# Designing a minibinder against gluconokinase

The binder covers a varied surface of gluconokinase, the enzyme that phosphorylates gluconate. A glycine-rich loop lies in the middle, bordered by charged residues, short helices and a loop bearing phenylalanine and methionine. The binder has 63 residues in three helices. Every structure and binding outcome here is an in silico prediction, not a measurement.

Target sequence: MAEKAAQADAWGGYVPKRIVLMGVSGSGKSSIGRAFAPLVQACYFDGDSFHPQSNIDKMTEGAALKDEDRWPWLKKVGETLASGDRRVIVSCSALKRIYRDCIRDVAGSGVVFVYLSGNRELLASRMSSRSGHFMPEFLLDSQYADLQPPEKDETSITVDVILPIEIVIRNIYEKLQSMIRLSVNTALL

Starting binder: MTKKQRKLARKLAKRQAKKIKKKLKKTLSKKEAEKKVKEFLKNVKDYIKDGDQEILSFLIYFA

Here is the predicted structure of the unmutated complex.
């Protein structure tokens, strides 16, 4: 019981209710999300599961998605974040500002983006190291070209995923708690 | 991973293998590129076997 939560402290549950884990492939959105969600009593959803069938069909036929294809998907991400009373964590690459704006417009201004930051070489190495088999770094090129890290006016935190996952999770938790404390103080003003 | 996600990952990997081979042949011989593509497909297979959804995210964004 205590070791499942490893670095969680007695402050659990003191984080925002609507959280998006964002970043390029290989940044750990799924593994971090699955490990973090139980520590804060959140429901975890993989945002890729919300693609409409038309997007699935385009991808399997080899067609690239256009932004027109992404809006229904991103709207579903936002609706999922806004659903119910439970804390919700959704993984979604959300690489461009306009994608994050779409999610925010649907889910409300209370959504927080957690940017899982890592360099291209690190993340490509992690993708290939599972069995020593080849995974070319150029598969990430389009994602890094699209990547617009959260801007100062966005409600977000950034964590470095070069660190061990237990440390990354602690950093996410601490930064989200700090954000809540600051928001409460501002509201009192 | 769901059965639907595993099926999608396999389909995307086959589509992407053609694009990867074409890009690799810009700097590698045909034989070397084919070897690397086989290794890529083995890697994807391992991710699917382990149920690691990061591979699906990766395949979706490769263009």
């Amino acid at each position: 019981m205590a070791e499942k939560a490893a670095q969680a402290d007695a402050w659990g549950g003191y984080v925002p209710k609507r959280i998006v884990l964002m970043g390029v492939s290989g940044s750990g959105k799924s593994s971090i999300g699955r490990a973090f969600a139980p520590l804060v009593q959140a429901c975890y959803f993989d945002g890729d599961s919300f693609h409409p069938q038309s997007n699935i069909d385009k991808m399997t036929e080899g067609a690239a998605l256009k932004d027109e294809d992404r809006w229904p998907w991103l709207k579903k991400v936002g609706e999922t974040l806004a659903s119910g009373d439970r804390r919700v964590i959704v993984s979604c690459s959300a690489l461009k500002r306009i994608y994050r704006d779409c999610i925010r417009d649907v889910a409300g201004s209370g959504v927080v983006f957690v940017y899982l930051s890592g360099n291209r070489e690190l993340l490509a190495s992690r993708m290939s190291s599972r069995s020593g088999h080849f995974m070319p770094e150029f598969l990430l090129d389009s994602q890094y070209a699209d990547l617009q890290p959260p801007e100062k006016d966005e409600t977000s935190i950034t964590v470095d995923v070069i660190l061990p996952i237990e440390i990354v999770i602690r950093n996410i938790y601490e930064k989200l708690q700090s954000m809540i404390r600051l928001s409460v103080n501002t509201a009192l003003l | 991973m769901t059965k639907k996600q595993r099926k999608l990952a396999r389909k995307l990997a086959k589509r992407q293998a053609k694009k990867i081979k074409k890009k690799l042949k810009k700097t590698l011989s045909k034989k070397e590129a084919e070897k690397k593509v086989k290794e890529f497909l083995k890697n994807v297979k391992d991710y699917i076997k382990d149920g690691d959804q990061e591979i699906l995210s990766f395949l979706i964004y490769f263009a």

Each round alters the parent sequence, the best design so far. Replaced residues belong to the binder, and their contact partners to the target. Because replacements come in groups, the reasons offered are inferences.

1. The binder receives aspartate in place of Ser57, histidine in place of Tyr61 and tyrosine in place of Phe62. Ser57 grazes the target's Ser25, Lys29 and Asp48; Tyr61 rests on Leu95 and Gln143, and Phe62 on Leu139. Predicted affinity rises, and this becomes the parent sequence. Asp57 hydrogen-bonds to Ser25 and forms a salt bridge with Lys29, His61 bonds to Ser93, and Tyr62 keeps Leu139. The new polar partnerships probably outweigh repulsion from the target's nearby Asp48.

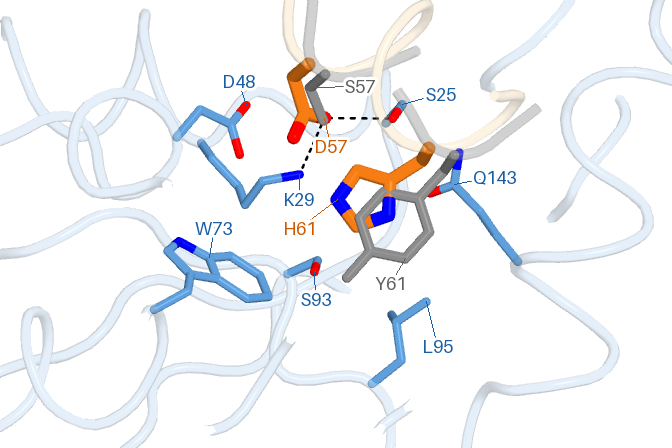
Histidine in place of Tyr61 and aspartate in place of Ser57 near target Ser25, Lys29 and Ser93, with old side chains gray, new ones orange and target residues blue. Each close-up shows one of several predicted models, with close polar atoms joined by dashes; the text follows the consensus of the predictions, so the two can differ.

2. Next come tryptophan in place of Ile20, methionine in place of Ile60 and methionine in place of Ala63. Ile20 lies against the target's Pro136, Phe138 and Leu139, Ile60 against Asp48 and Met59, and Ala63 against Met59. The ranking is about level, so the parent sequence stays. The larger side chains add Phe134, His51 and Gly62, respectively, but binder Lys23 and Leu24 each lose a phenylalanine contact, perhaps cancelling the gain.

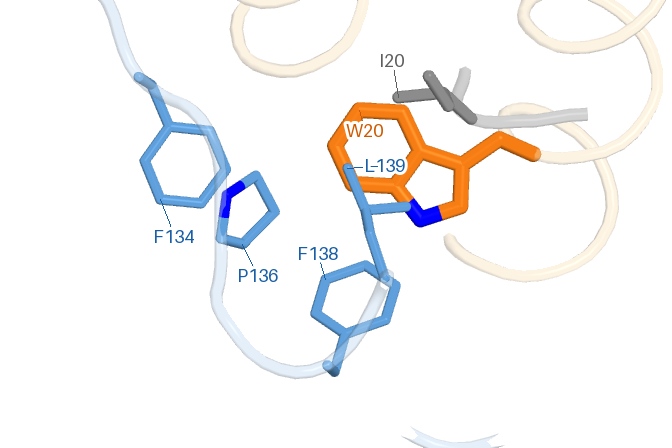
Tryptophan in place of Ile20, with target Phe134, Pro136, Phe138 and Leu139.

3. This round puts tyrosine in place of Ile20, alanine in place of Leu24 and phenylalanine in place of His61. Ile20 and Leu24 share the target's hydrophobic patch around Phe138, while His61 bonds to Ser93. The variant ranks far worse, and the model cannot place it reliably. Alanine may leave the patch uncovered, and phenylalanine cannot supply histidine's hydrogen bond.

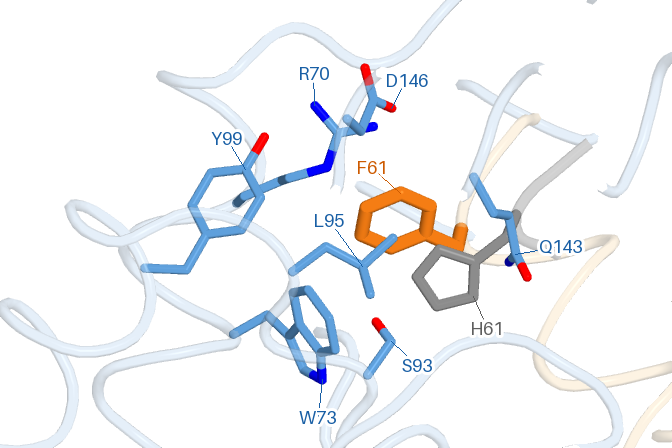
Phenylalanine in place of His61, with target Trp73, Ser93 and Gln143.

4. The replacements are lysine in place of Leu24, glutamine in place of Glu54 and arginine in place of Tyr62. Leu24 touches the target's Phe134 and Phe138, Tyr62 touches Leu139, and Glu54 bonds to the backbone of Gly26, Lys29 and Ser30. Predicted affinity falls steeply, with no trustworthy binding geometry. Two charges now occupy hydrophobic positions, and a carboxylate is gone from a loop whose backbone amides typically cradle phosphate; either could be costly.

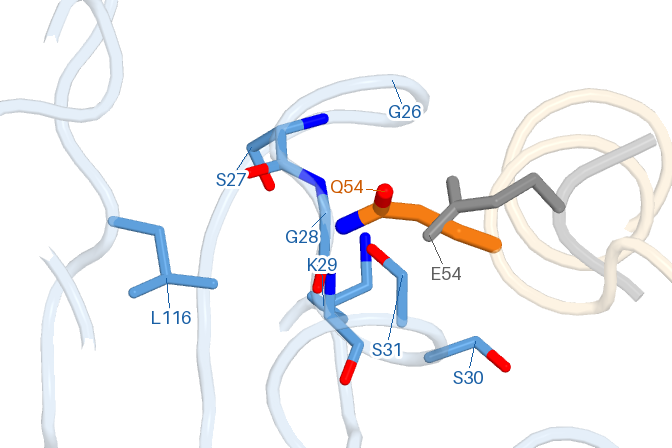
Glutamine in place of Glu54, overlaid on the parent sequence's pose near target Gly26, Lys29 and Ser30.

5. Here the binder has threonine in place of Ile20, methionine in place of Asp52 and aspartate in place of Gln53. Ile20 sits on the hydrophobic patch, Asp52 pairs with the target's Arg130, and Gln53 bonds to Arg34. Predicted affinity hardly moves, and nothing is carried forward. Thr20 keeps only Phe138 and Met52 gives up the salt bridge, but Asp53 forms one with Arg34, possibly compensating.

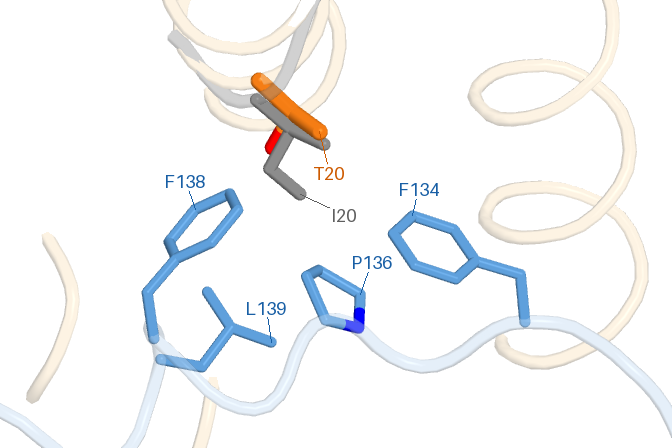
Threonine in place of Ile20, with target Pro136, Phe138 and Leu139.

6. The round tests leucine in place of Lys19, phenylalanine in place of Tyr47 and asparagine in place of Asp57. Lys19 skims the target's Gly62, Tyr47 lies on Arg130 and bonds to Met127's backbone, and Asp57 holds Ser25 and Lys29. The variant underperforms in silico. Leu19 finds no lasting partner, Phe47 loses the hydrogen bond, and neutral Asn57 only brushes its neighbors. Binder Glu54 also drops two backbone bonds, so weaker polar anchoring is a likely cause.

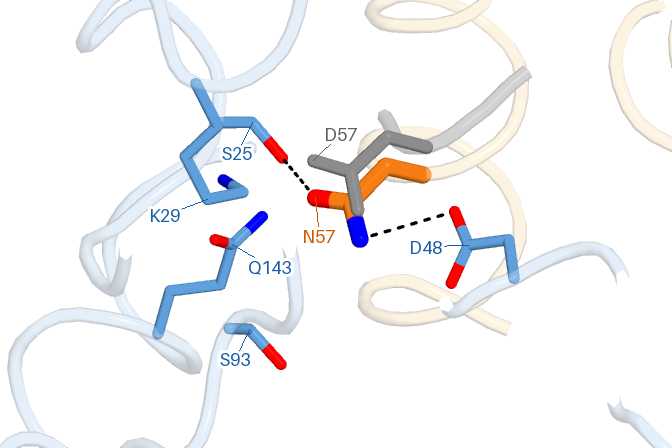
Asparagine in place of Asp57, with target Ser25, Lys29 and Asp48.

7. The binder takes glutamine in place of Arg15, threonine in place of Lys23 and tyrosine in place of Glu54. Arg15 bonds to the backbone of the target's Thr60, Lys23 touches Phe138, and Glu54 grips the glycine-rich loop. This design comes out behind in the prediction. Gln15 and Thr23 keep those partners, but Tyr54 merely leans on Gly28, and binder Asn43 loses two backbone bonds. The missing carboxylate is a plausible culprit.

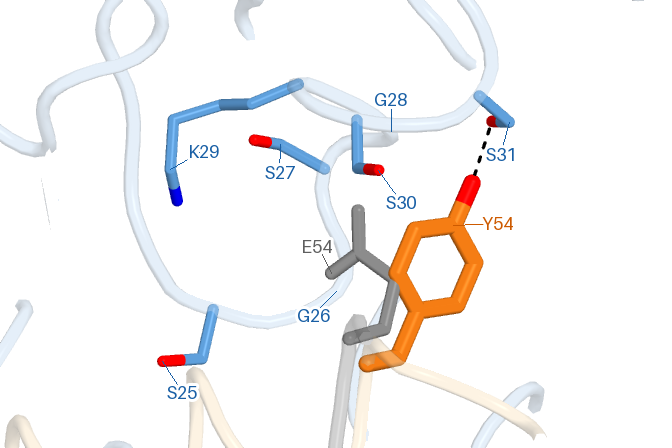
Tyrosine in place of Glu54, with target Gly26, Gly28, Lys29 and Ser30.

8. Two acids change length: aspartate in place of Glu39, which touches the target's Phe134, and glutamate in place of Asp50, which pairs with Arg130. The prediction is essentially unchanged, and the parent sequence stands. Asp39 adds hydrogen bonds to His133 and Phe134's backbone, while Glu50 keeps the salt bridge. Both sites seem to accept either length.

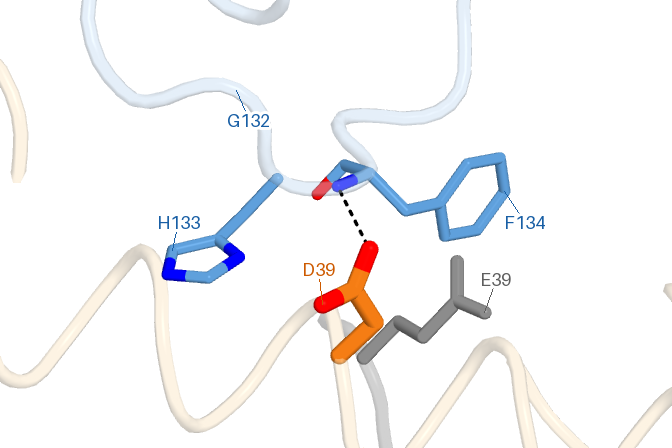
Aspartate in place of Glu39, with target His133 and Phe134.

9. Now arginine goes in place of Lys42, which rests on the target's His133, and aspartate in place of Glu54, which bonds to the loop backbone. The variant ranks about the same and is set aside. Arg42 retains His133, whereas the shorter Asp54 scarcely reaches the loop. Negative charge here may therefore matter more than particular hydrogen bonds.

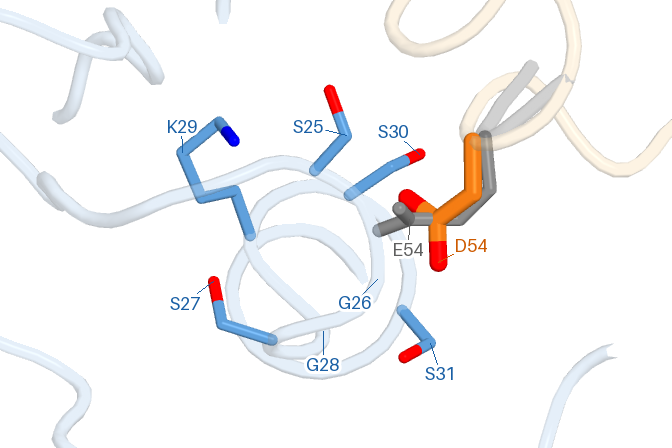
Aspartate in place of Glu54, with target Gly28, Ser30 and Ser31.

10. This round introduces isoleucine in place of Arg15, alanine in place of Gln53 and valine in place of Ala63. The old residues contact, in order, the target's Thr60 to Gly62, Arg34 and Met59. The variant outperforms in silico and becomes the parent sequence. Ile15 settles on Thr60 and Val63 on Ala64, while Ala53 gives up Arg34. Binder Gln5 and Lys19 gain hydrogen bonds to the target's Asp46 and Gly62, suggesting a better-seated first helix.

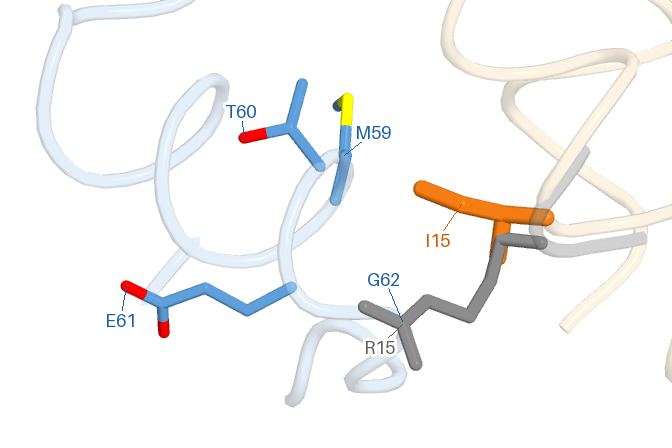
Isoleucine in place of Arg15, with target Thr60, Glu61 and Gly62.

11. The changes are asparagine in place of Gln5, asparagine in place of Asp50 and tyrosine in place of Asp57. Gln5 bonds to the target's Asp46, and the aspartates pair with Arg130 and Lys29, respectively. Together they are predicted to weaken binding greatly. Asn5 loses its bond and Asn50 disengages. Tyr57 bonds to the target's Asp46 and Ser91, but this apparently cannot repay two lost salt bridges.

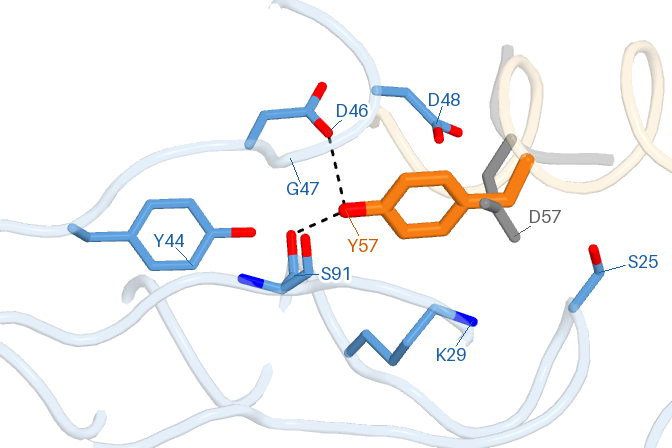
Tyrosine in place of Asp57, with target Lys29, Asp46 and Ser91.

12. The binder gets isoleucine in place of Leu12, phenylalanine in place of Leu24 and glutamate in place of Asp57. Leu12 covers the target's Met59 and Thr60, Leu24 covers Phe134 and Phe138, and Asp57 holds Ser25 and Lys29. The variant ranks much worse. Ile12 loses Thr60, Phe24 adds Pro136, and Glu57 keeps the salt bridge but loses a bond to Ser25. These modest shifts do not fully explain the drop, though exact shape may matter.

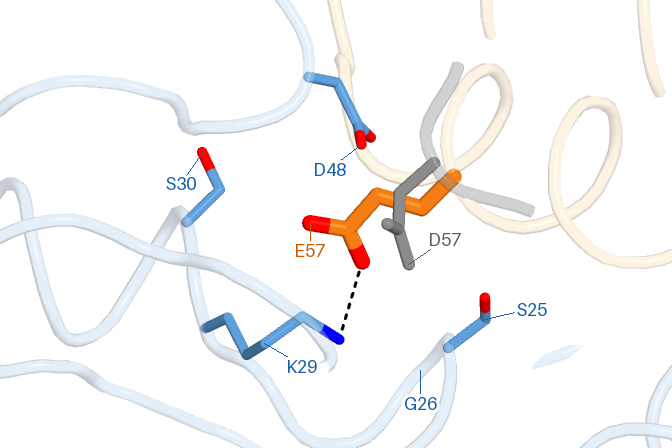
Glutamate in place of Asp57, with target Ser25, Lys29 and Asp48.

13. Valine goes in place of Ile20, on the hydrophobic patch, and arginine in place of Tyr47, against the target's Met127 and Arg130. The pair comes out ahead in the prediction and joins the parent sequence. Val20 keeps Pro136 and Phe138. Arg47 preserves the backbone bond to Met127 but brings positive charge near Arg130, and binder Asp50 loses its salt bridge. The contacts leave this gain unexplained.

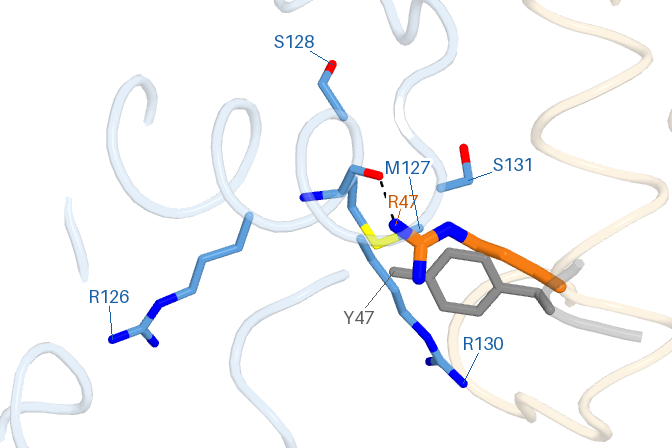
Arginine in place of Tyr47, with target Met127 and Arg130.

14. The round combines methionine in place of Leu8, glutamate in place of Leu12 and tyrosine in place of Glu54. Leu8 touches the target's Ile56, Leu12 touches Met59 and Thr60, and Glu54 bonds to Gly26's backbone. Predicted affinity falls sharply, and no convincing complex emerges. Charging a hydrophobic contact while removing the loop's acid may undermine two anchors at once.

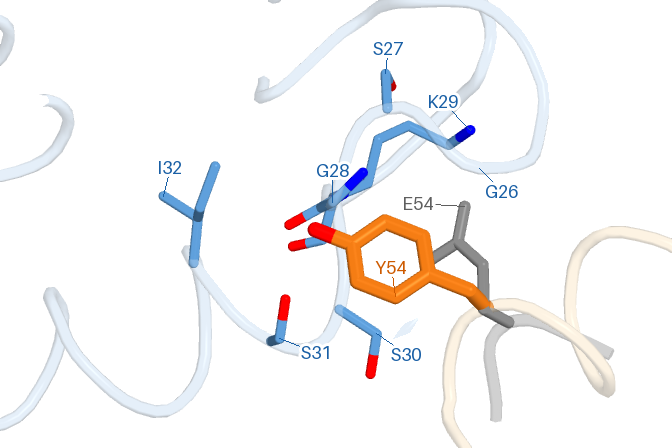
Tyrosine in place of Glu54, overlaid on the parent sequence's pose near target Gly26, Gly28 and Lys29.

15. The binder receives glutamine in place of Lys36, isoleucine in place of Phe58 and glutamate in place of His61. Lys36 touches the target's Phe134; Phe58 lies among Ser25, Gly26, Met127 and Leu140; His61 now bonds to Asp48. The combination is predicted to strengthen binding and becomes the parent sequence. Gln36 retains Phe134, Ile58 meets Ser25, Met127 and Met135, and Glu61 bonds to Ser93. Packing between the methionines and that bond may offset repulsion from Asp48.

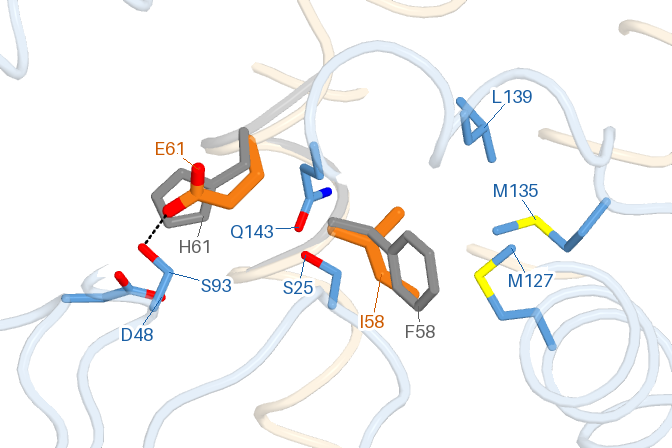
Isoleucine in place of Phe58 and glutamate in place of His61, with target Ser25, Asp48, Ser93, Met127 and Met135.

16. The replacements are glutamate in place of Lys23, leucine in place of Lys42 and histidine in place of Glu61. The lysines touch the target's Phe138 and His133, and binder Glu61 bonds to Ser93. The variant ranks worse. Glu23 and Leu42 keep their partners, and His61 switches to Asp48. Binder Leu24, Gln36 and Glu39 all lose Phe134, which may account for the decline.

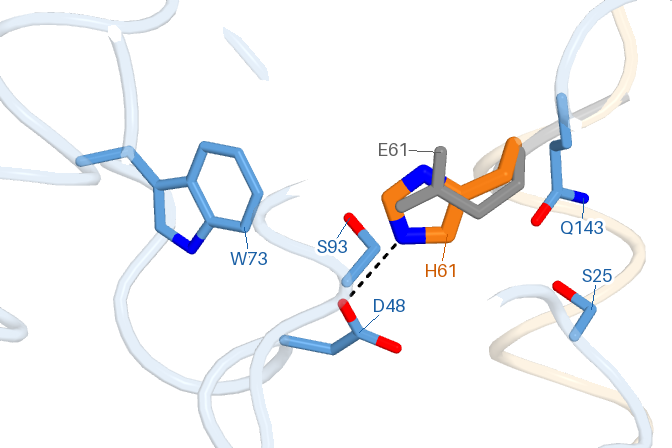
Histidine in place of Glu61, with target Asp48, Ser93 and Gln143.

The best design comes from round 15 and carries the replacements of rounds 1, 10, 13 and 15, with glutamate superseding histidine at position 61. It ranks far better than the start, with a confidently predicted interface.

Final binder: MTKKQRKLARKLAKIQAKKVKKKLKKTLSKKEAEKQVKEFLKNVKDRIKDGDAEILDILIEYV

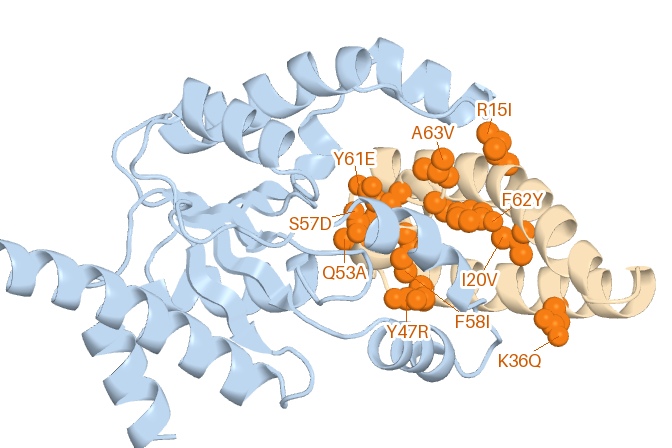
The final complex, with the target pale blue, the binder pale orange and side chains that differ from the start as orange spheres.

The predictions favor a binder with acids at the target's glycine-rich loop and hydrophobic packing around it. They favor aspartate at binder position 57, facing Ser25 and Lys29, glutamate or aspartate at 54, and a polar side chain at 61 that reaches Ser93. Binder Leu12 and Ile15 cover the target's Met59 and Thr60 region, Leu24 covers Phe134 and Phe138, and Phe40, Ile58 and Tyr62 together cover Met127, Met135 and Leu139. Position 20 accepts several sizes, and hydrogen-bonding residues at 43 and 47 suit the stretch around the target's Met127. Although no replacement is tested alone, the predictions argue against removing the charge at 54, replacing Asp57 even with glutamate, altering Leu12 or Leu24, or uncovering the target's Phe134.